The target is the archaeal molybdopterin synthase subunit MoaD.

Target sequence: MEVTVYGPLRAATGGKHVTVDPDDETVRSVLDALVAAFPRAASHLVDDAGDLRPSVRVTVDGERADPDAAVPADAVVAVFPAMRGG

Starting minibinder: MSRREIEIRISIMAETIQEVKGRLSPRKLRELRAAYERAKRRMLHEPGSPEEIDALVDAVDDQAQELLQ

Structure prediction before any mutation:
Amino acid sequence: MEVTVYGPLRAATGGKHVTVDPDDETVRSVLDALVAAFPRAASHLVDDAGDLRPSVRVTVDGERADPDAAVPADAVVAVFPAMRGG
Amino acid sequence: MSRREIEIRISIMAETIQEVKGRLSPRKLRELRAAYERAKRRMLHEPGSPEEIDALVDAVDDQAQELLQ
């Protein structure tokens, strides 16, 4: 599955577009796979306890999706890291 | 790049604005909306390559992050 990353995530992944292999077809699984593939991305996406930071945003086909939302195999997935103060 | 793909990118930029609008002063929000409108016009009239379009989306996100400081 291809994921497009924004902001400082680009440095953590080494590229704008990355491929991940999530265990399930959900936003949460995509985020988990992203952190597993690129450990340097973790500080942008999860806190010290491993919980998703509240200001992380994911869009599926341009629409904001919560962590439980389904991600079709052909979706355009974009991930934005936590913003300062969020 | 197809019209659908461009519209998705425009929607991504709009979501960035919705995420931050309550955290910005009215002046900073106007600056961010102006950046959004410039990027949207560029994408609709002179889109360029897919890489150039994604750079426009990044620029709006980068400006939102700057304005939140």

All structures and binding effects described here are computed predictions, not experimental measurements.

Step 1. In binder helix 1, R4 forms a salt bridge with target D61, and I8 rests against target D61 and V76. What do R4->D and I8->E do together?

Result: The pair underperforms in silico, so the starting design remains the parent, the best design so far. The variant has no reliably modelled placement, but the added acids may be repelled by target D61.

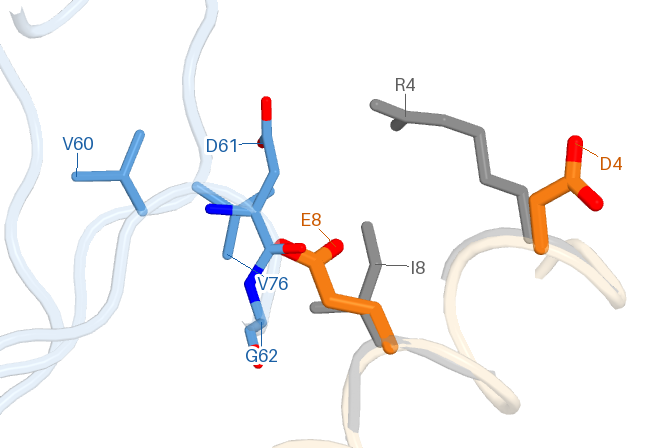
R4->D and I8->E overlaid on the parent's pose near target V60, D61, G62 and V76, with old side chains gray, new ones orange and target residues blue. Only one of the repeated predictions is pictured each time, with dashes for its possible hydrogen bonds; only those that persist from model to model count as bonds in the text.

Step 2. Binder E15 in helix 1 grazes target R57, T59 and R64, while D58 in helix 3 forms salt bridges with target R10 and K16. How do E15->W and D58->W fare?

Result: They are computed to be unfavorable and are dropped. The binding geometry is uncertain. Lost charge pairing or added bulk could be responsible, and neither replacement is isolated.

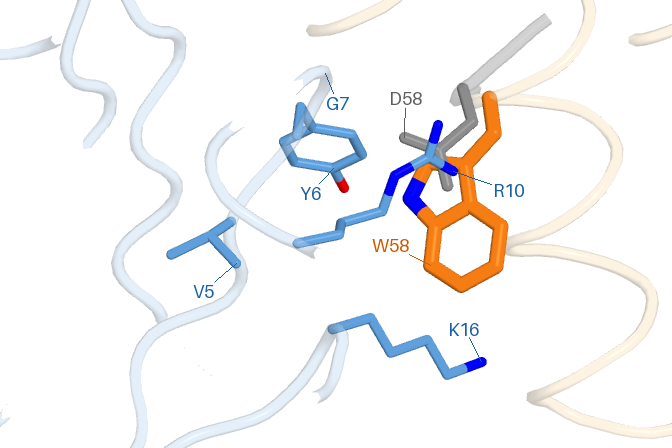
D58->W beside target Y6, G7, R10 and K16.

Step 3. Binder D62 in helix 3 pairs with target R10. What happens when D62->Q removes its charge?

Result: The replacement is predicted to be tolerated, and the parent stays. Glutamine makes no lasting target contact, suggesting that this salt bridge is dispensable.

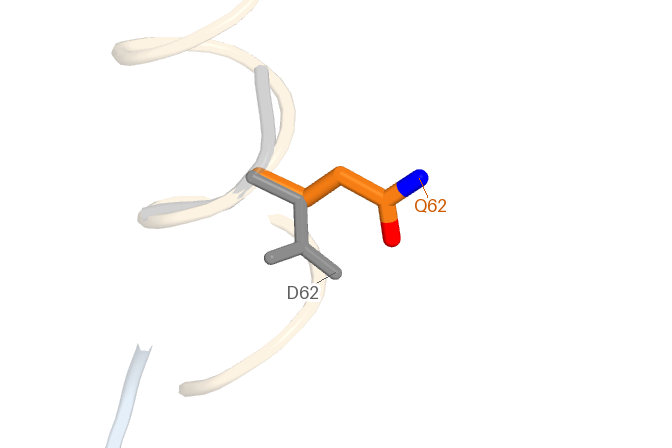
D62->Q, with the parent overlaid on the variant's pose and no target residue nearby.

Step 4. Binder E19 in helix 1 lies against target R57 and forms a salt bridge with target R64. What comes of shortening it with E19->D?

Result: The variant far outperforms the parent in silico and takes its place. D19 only brushes target S55, but the binder shifts. Its R4 now pairs with target E63, E5 meets target G62, and R9 hydrogen-bonds to target Y6. Binder I8, S11 and L68 leave target D61, G62 and M83, respectively. The gain may come from this repositioning more than from the aspartate's own contact.

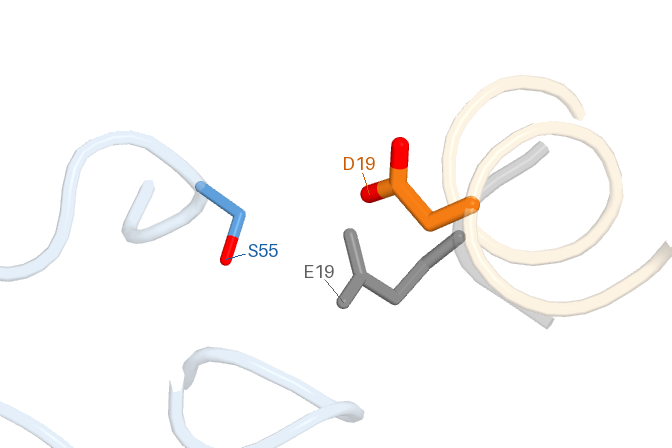
E19->D near target S55, with the parent overlaid on the variant's pose.

Step 5. Binder Q65 in helix 3 sits against target M83. What does a ring do here, through Q65->Y?

Result: It is predicted to be severely damaging and is discarded. Tyrosine still touches target M83, but the binder moves. Its R4, E5 and R9 lose their newly acquired contacts, while I8 returns to target D61 and T16 and D19 meet target R57. The larger side chain probably unsettles the parent's arrangement.

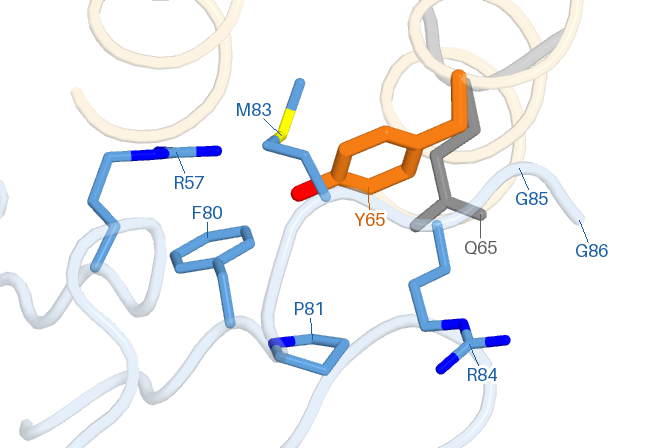
Q65->Y near target F80, P81, M83 and R84, with the parent overlaid on the variant's pose.

Step 6. Binder D58 pairs with target R10 and K16 and hydrogen-bonds to the backbone of target G7. How does D58->V compare?

Result: It underperforms by a wide margin in silico, with no dependable pose, and D58 stays. Valine's side chain can form neither salt bridges nor hydrogen bonds, which likely makes it a poor match for this basic patch.

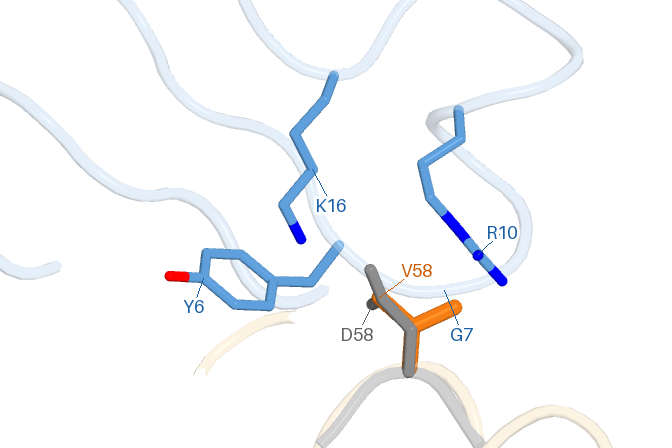
D58->V overlaid on the parent's pose, with target Y6, G7, R10 and K16.

Step 7. Binder E52 in helix 3 has no persistent contact with the target. What is the effect of E52->Q?

Result: The replacement is computed to be highly favorable and is carried forward. Q52 has no persistent contact either. Elsewhere, binder S11 gains a hydrogen bond to target R64, A64 meets target M83, and Q65 bonds to the backbone of target R84. Contacts at position 52 do not explain the gain.

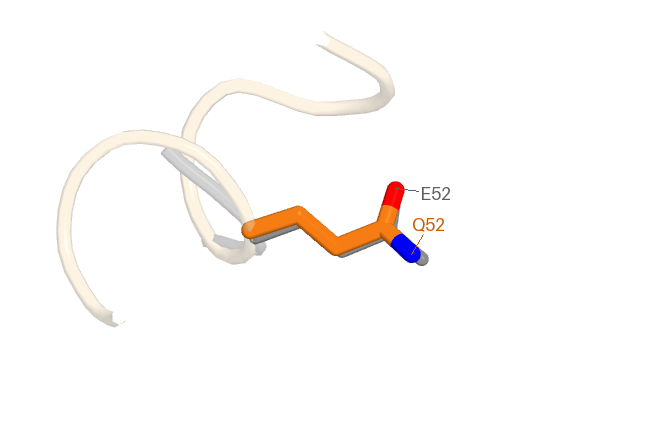
E52->Q, with no target residue close by.

Step 8. Binder R9 in helix 1 hydrogen-bonds to target Y6 and touches target F80, while binder D61 in helix 3 lies against target G7 and M83. What follows from R9->L with D61->F?

Result: The pair is predicted to be advantageous, giving a new parent. L9 keeps the contact with target F80, and F61 spans target G7, F80, P81 and M83. The hydrogen bonds from binder positions 9 and 65 disappear. Nonpolar side chains plausibly suit this hydrophobic surface better than charged ones, though neither replacement can be credited alone.

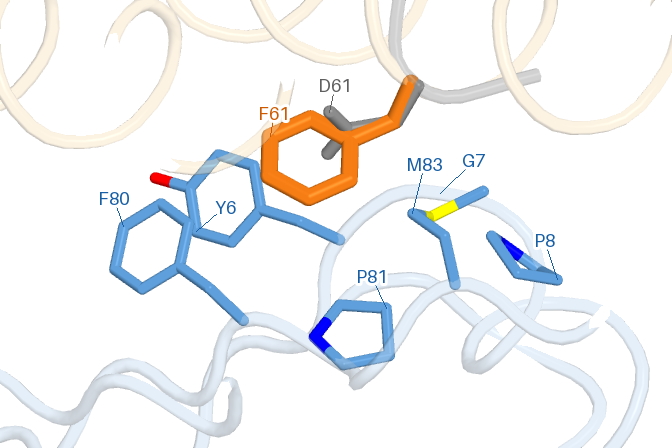
Binder D61->F among target G7, F80, P81 and M83.

Step 9. Binder D54 in helix 3 touches target Y6 and K16, hydrogen-bonding to the tyrosine. What does D54->L change?

Result: Predicted binding is about level, so the parent stands. Leucine contacts the same residues without the hydrogen bond, suggesting that packing is enough here.

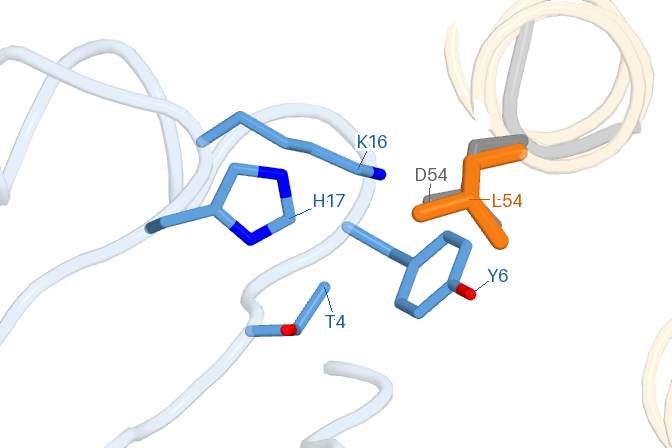
D54->L beside target T4, Y6, K16 and H17.

Step 10. Binder E5 in helix 1 rests on target G62. How does the smaller side chain of E5->S fare?

Result: It is computed to be neutral and is not adopted. Serine hardly reaches target G62, so that contact seems to matter little, although binder Q65 also moves from target P8 to M83 and R84.

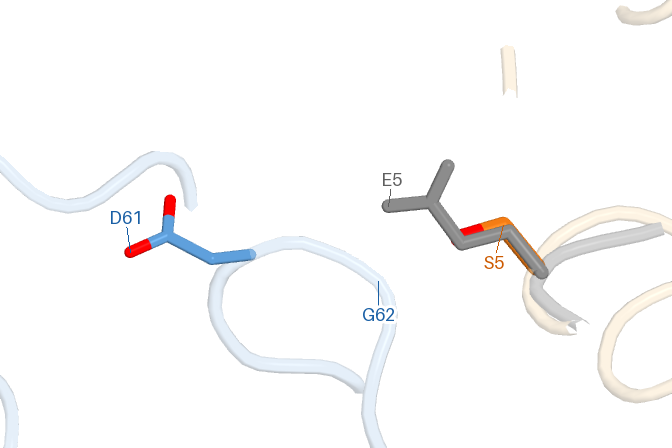
E5->S near target D61 and G62.

Step 11. Binder E15 now forms salt bridges with target R57 and R64. What happens with E15->Q?

Result: The variant matches the parent in silico, and E15 is retained. Glutamine hydrogen-bonds to the same arginines, which may make up for the missing charge.

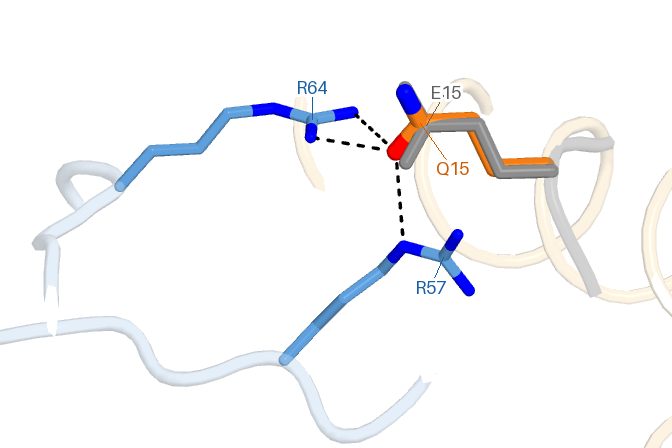
E15->Q with target R57 and R64.

Step 12. Binder E5 touches target G62, and binder D54 contacts target Y6 and K16. What do E5->L and D54->E bring?

Result: Together they are predicted to be tolerated, without displacing the parent. Each keeps its neighbors, although the hydrogen bond to target Y6 is lost. These positions appear to accept varied chemistry.

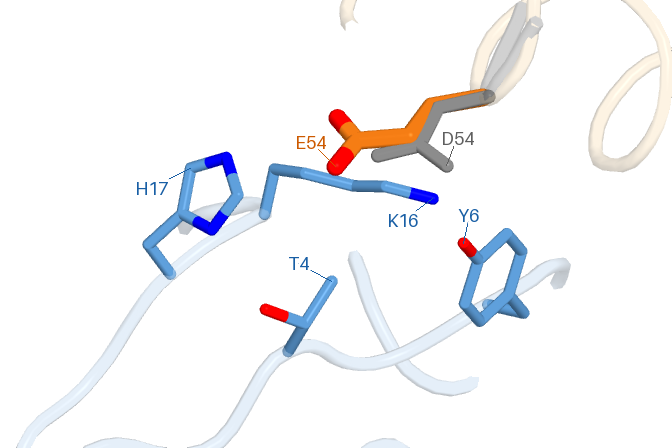
D54->E near target T4, Y6, K16 and H17.

Step 13. Binder I8 now leans on target E63. What is the effect of moving its branch point with I8->L?

Result: The computed outcome barely changes, and I8 stays. Leucine also reaches target R64, while binder R4 and E5 lose packing against target E63 and G62. These changes may cancel.

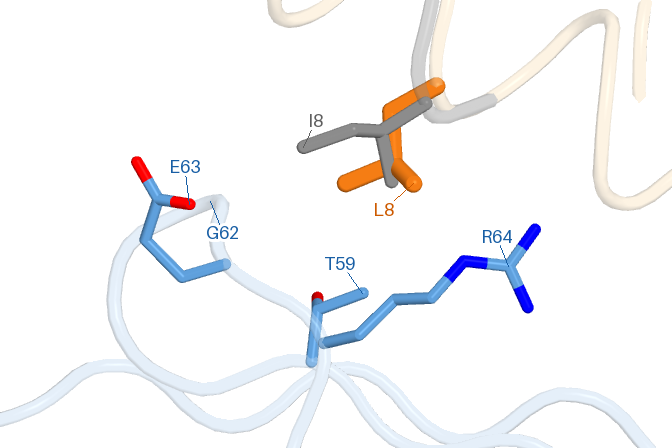
I8->L beside target T59, G62, E63 and R64.

Step 14. Binder D19 touches target S55 and pairs with target R57, while F61 covers target G7, F80, P81 and M83. How do D19->E and F61->Y compare?

Result: The combination is neutral in silico and is set aside. Y61 covers the same patch, and E19 trades its salt bridge for hydrogen bonds to target S55 and the M83 backbone. The advantage of aspartate in step 4 may therefore depend on the surrounding sequence and pose.

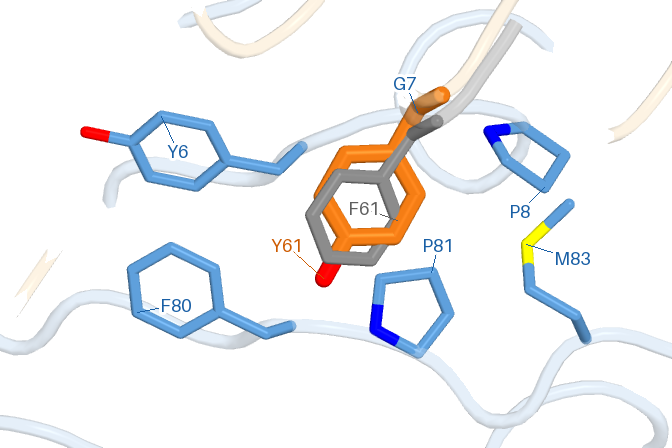
F61->Y among target G7, F80, P81 and M83.

Step 15. In binder helix 1, E5 contacts target G62 and T16 contacts target M83. What comes of E5->K with T16->S?

Result: Predicted binding holds about steady, leaving the parent in place. K5 hydrogen-bonds to the backbone of target D61, and S16 bonds to target R57 while still touching M83. Such bonds may gain little over bonds to water.

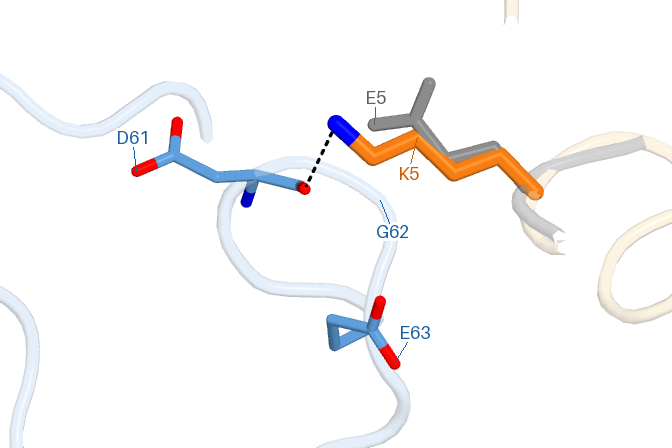
E5->K beside target D61, G62 and E63.

Step 16. Binder Q69, in the loop ending the chain, skims target G86. What does Q69->N do?

Result: It is predicted to be tolerated but is not carried forward. Asparagine has no stable target contact, so this position probably contributes little.

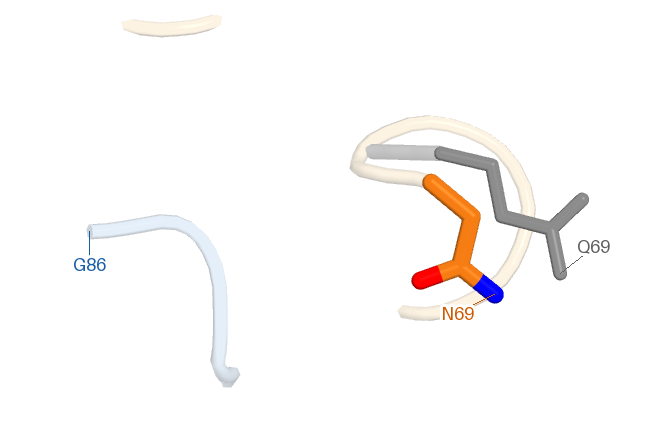
Q69->N near target G86.

Step 17. Binder E5 and I8 lie against target G62 and E63, respectively. How do E5->H and I8->E fare?

Result: They perform like the parent in silico, and the parent is kept. H5 stays on target G62 and E8 pairs with target R64, perhaps offsetting the salt bridge lost between binder R4 and target E63. Glutamate also appears here in step 1, but with another partner replacement and a different parent pose, so its effect may depend on context.

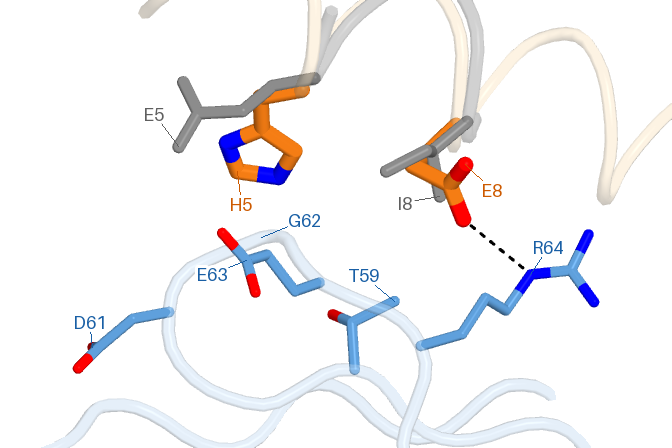
E5->H and I8->E near target G62, E63 and R64.

Step 18. Binder I12 in helix 1 nestles against target R57 and F80, and D62 pairs with target R10. What follows from I12->W with D62->K?

Result: The pair is computed to be strongly unfavorable and is rejected. No trustworthy pose emerges. Tryptophan may crowd the interface, or lysine may repel target R10. Given step 3, losing the salt bridge alone seems an unlikely cause.

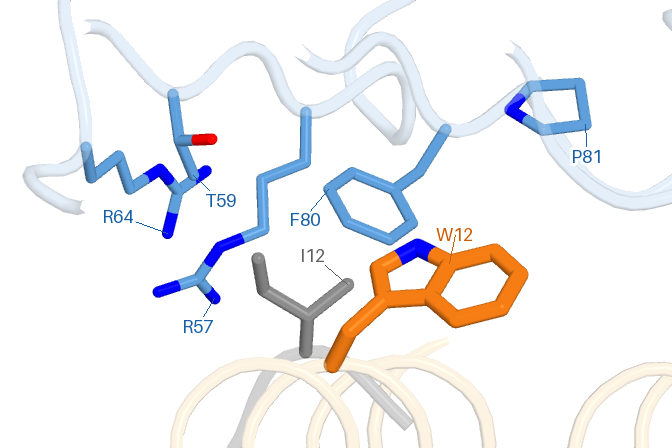
I12->W among target R57, T59, R64 and F80.

The best design overall carries R9->L, E19->D, E52->Q and D61->F. It far outperforms the start in silico, and its interface is predicted with confidence.

Final sequence: MSRREIEILISIMAETIQDVKGRLSPRKLRELRAAYERAKRRMLHEPGSPEQIDALVDAVFDQAQELLQ

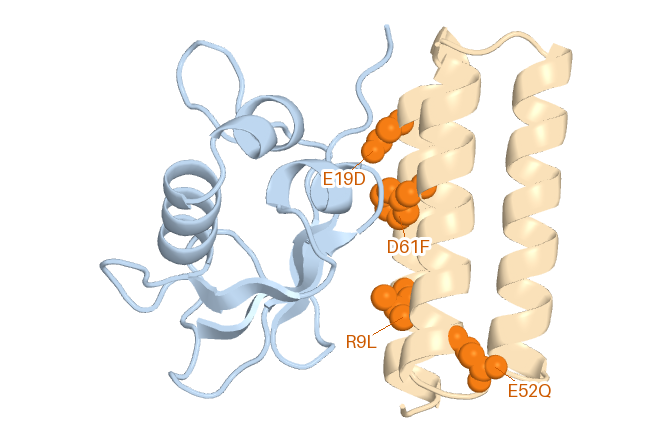
The final complex, with the target pale blue, the binder pale orange and side chains that differ from the start as orange spheres.

The predictions favor a binder that uses helices 1 and 3 to cover the hydrophobic surface around target F80, P81 and M83. An aromatic ring suits binder position 61, supported by nonpolar L9, I12, V20 and L68, although the benefit of F61 is seen only together with L9.

Around that surface, the predictions favor partners for the target's basic residues. The clearest case is aspartate at binder position 58, facing target R10, K16 and the G7 backbone. Glutamate or glutamine serves at position 15, facing target R57 and R64. Binder D19 and Q52 bring the largest computed gains, apparently indirectly, though glutamate at 19 is tolerated alongside Y61. Binder positions 5, 8, 54 and 69 allow some variation.

The predictions argue against hydrophobic replacements at binder position 58 and tyrosine at 65. They also disfavor acids at 4 and 8 together in the starting design, and tryptophan at 12 combined with lysine at 62.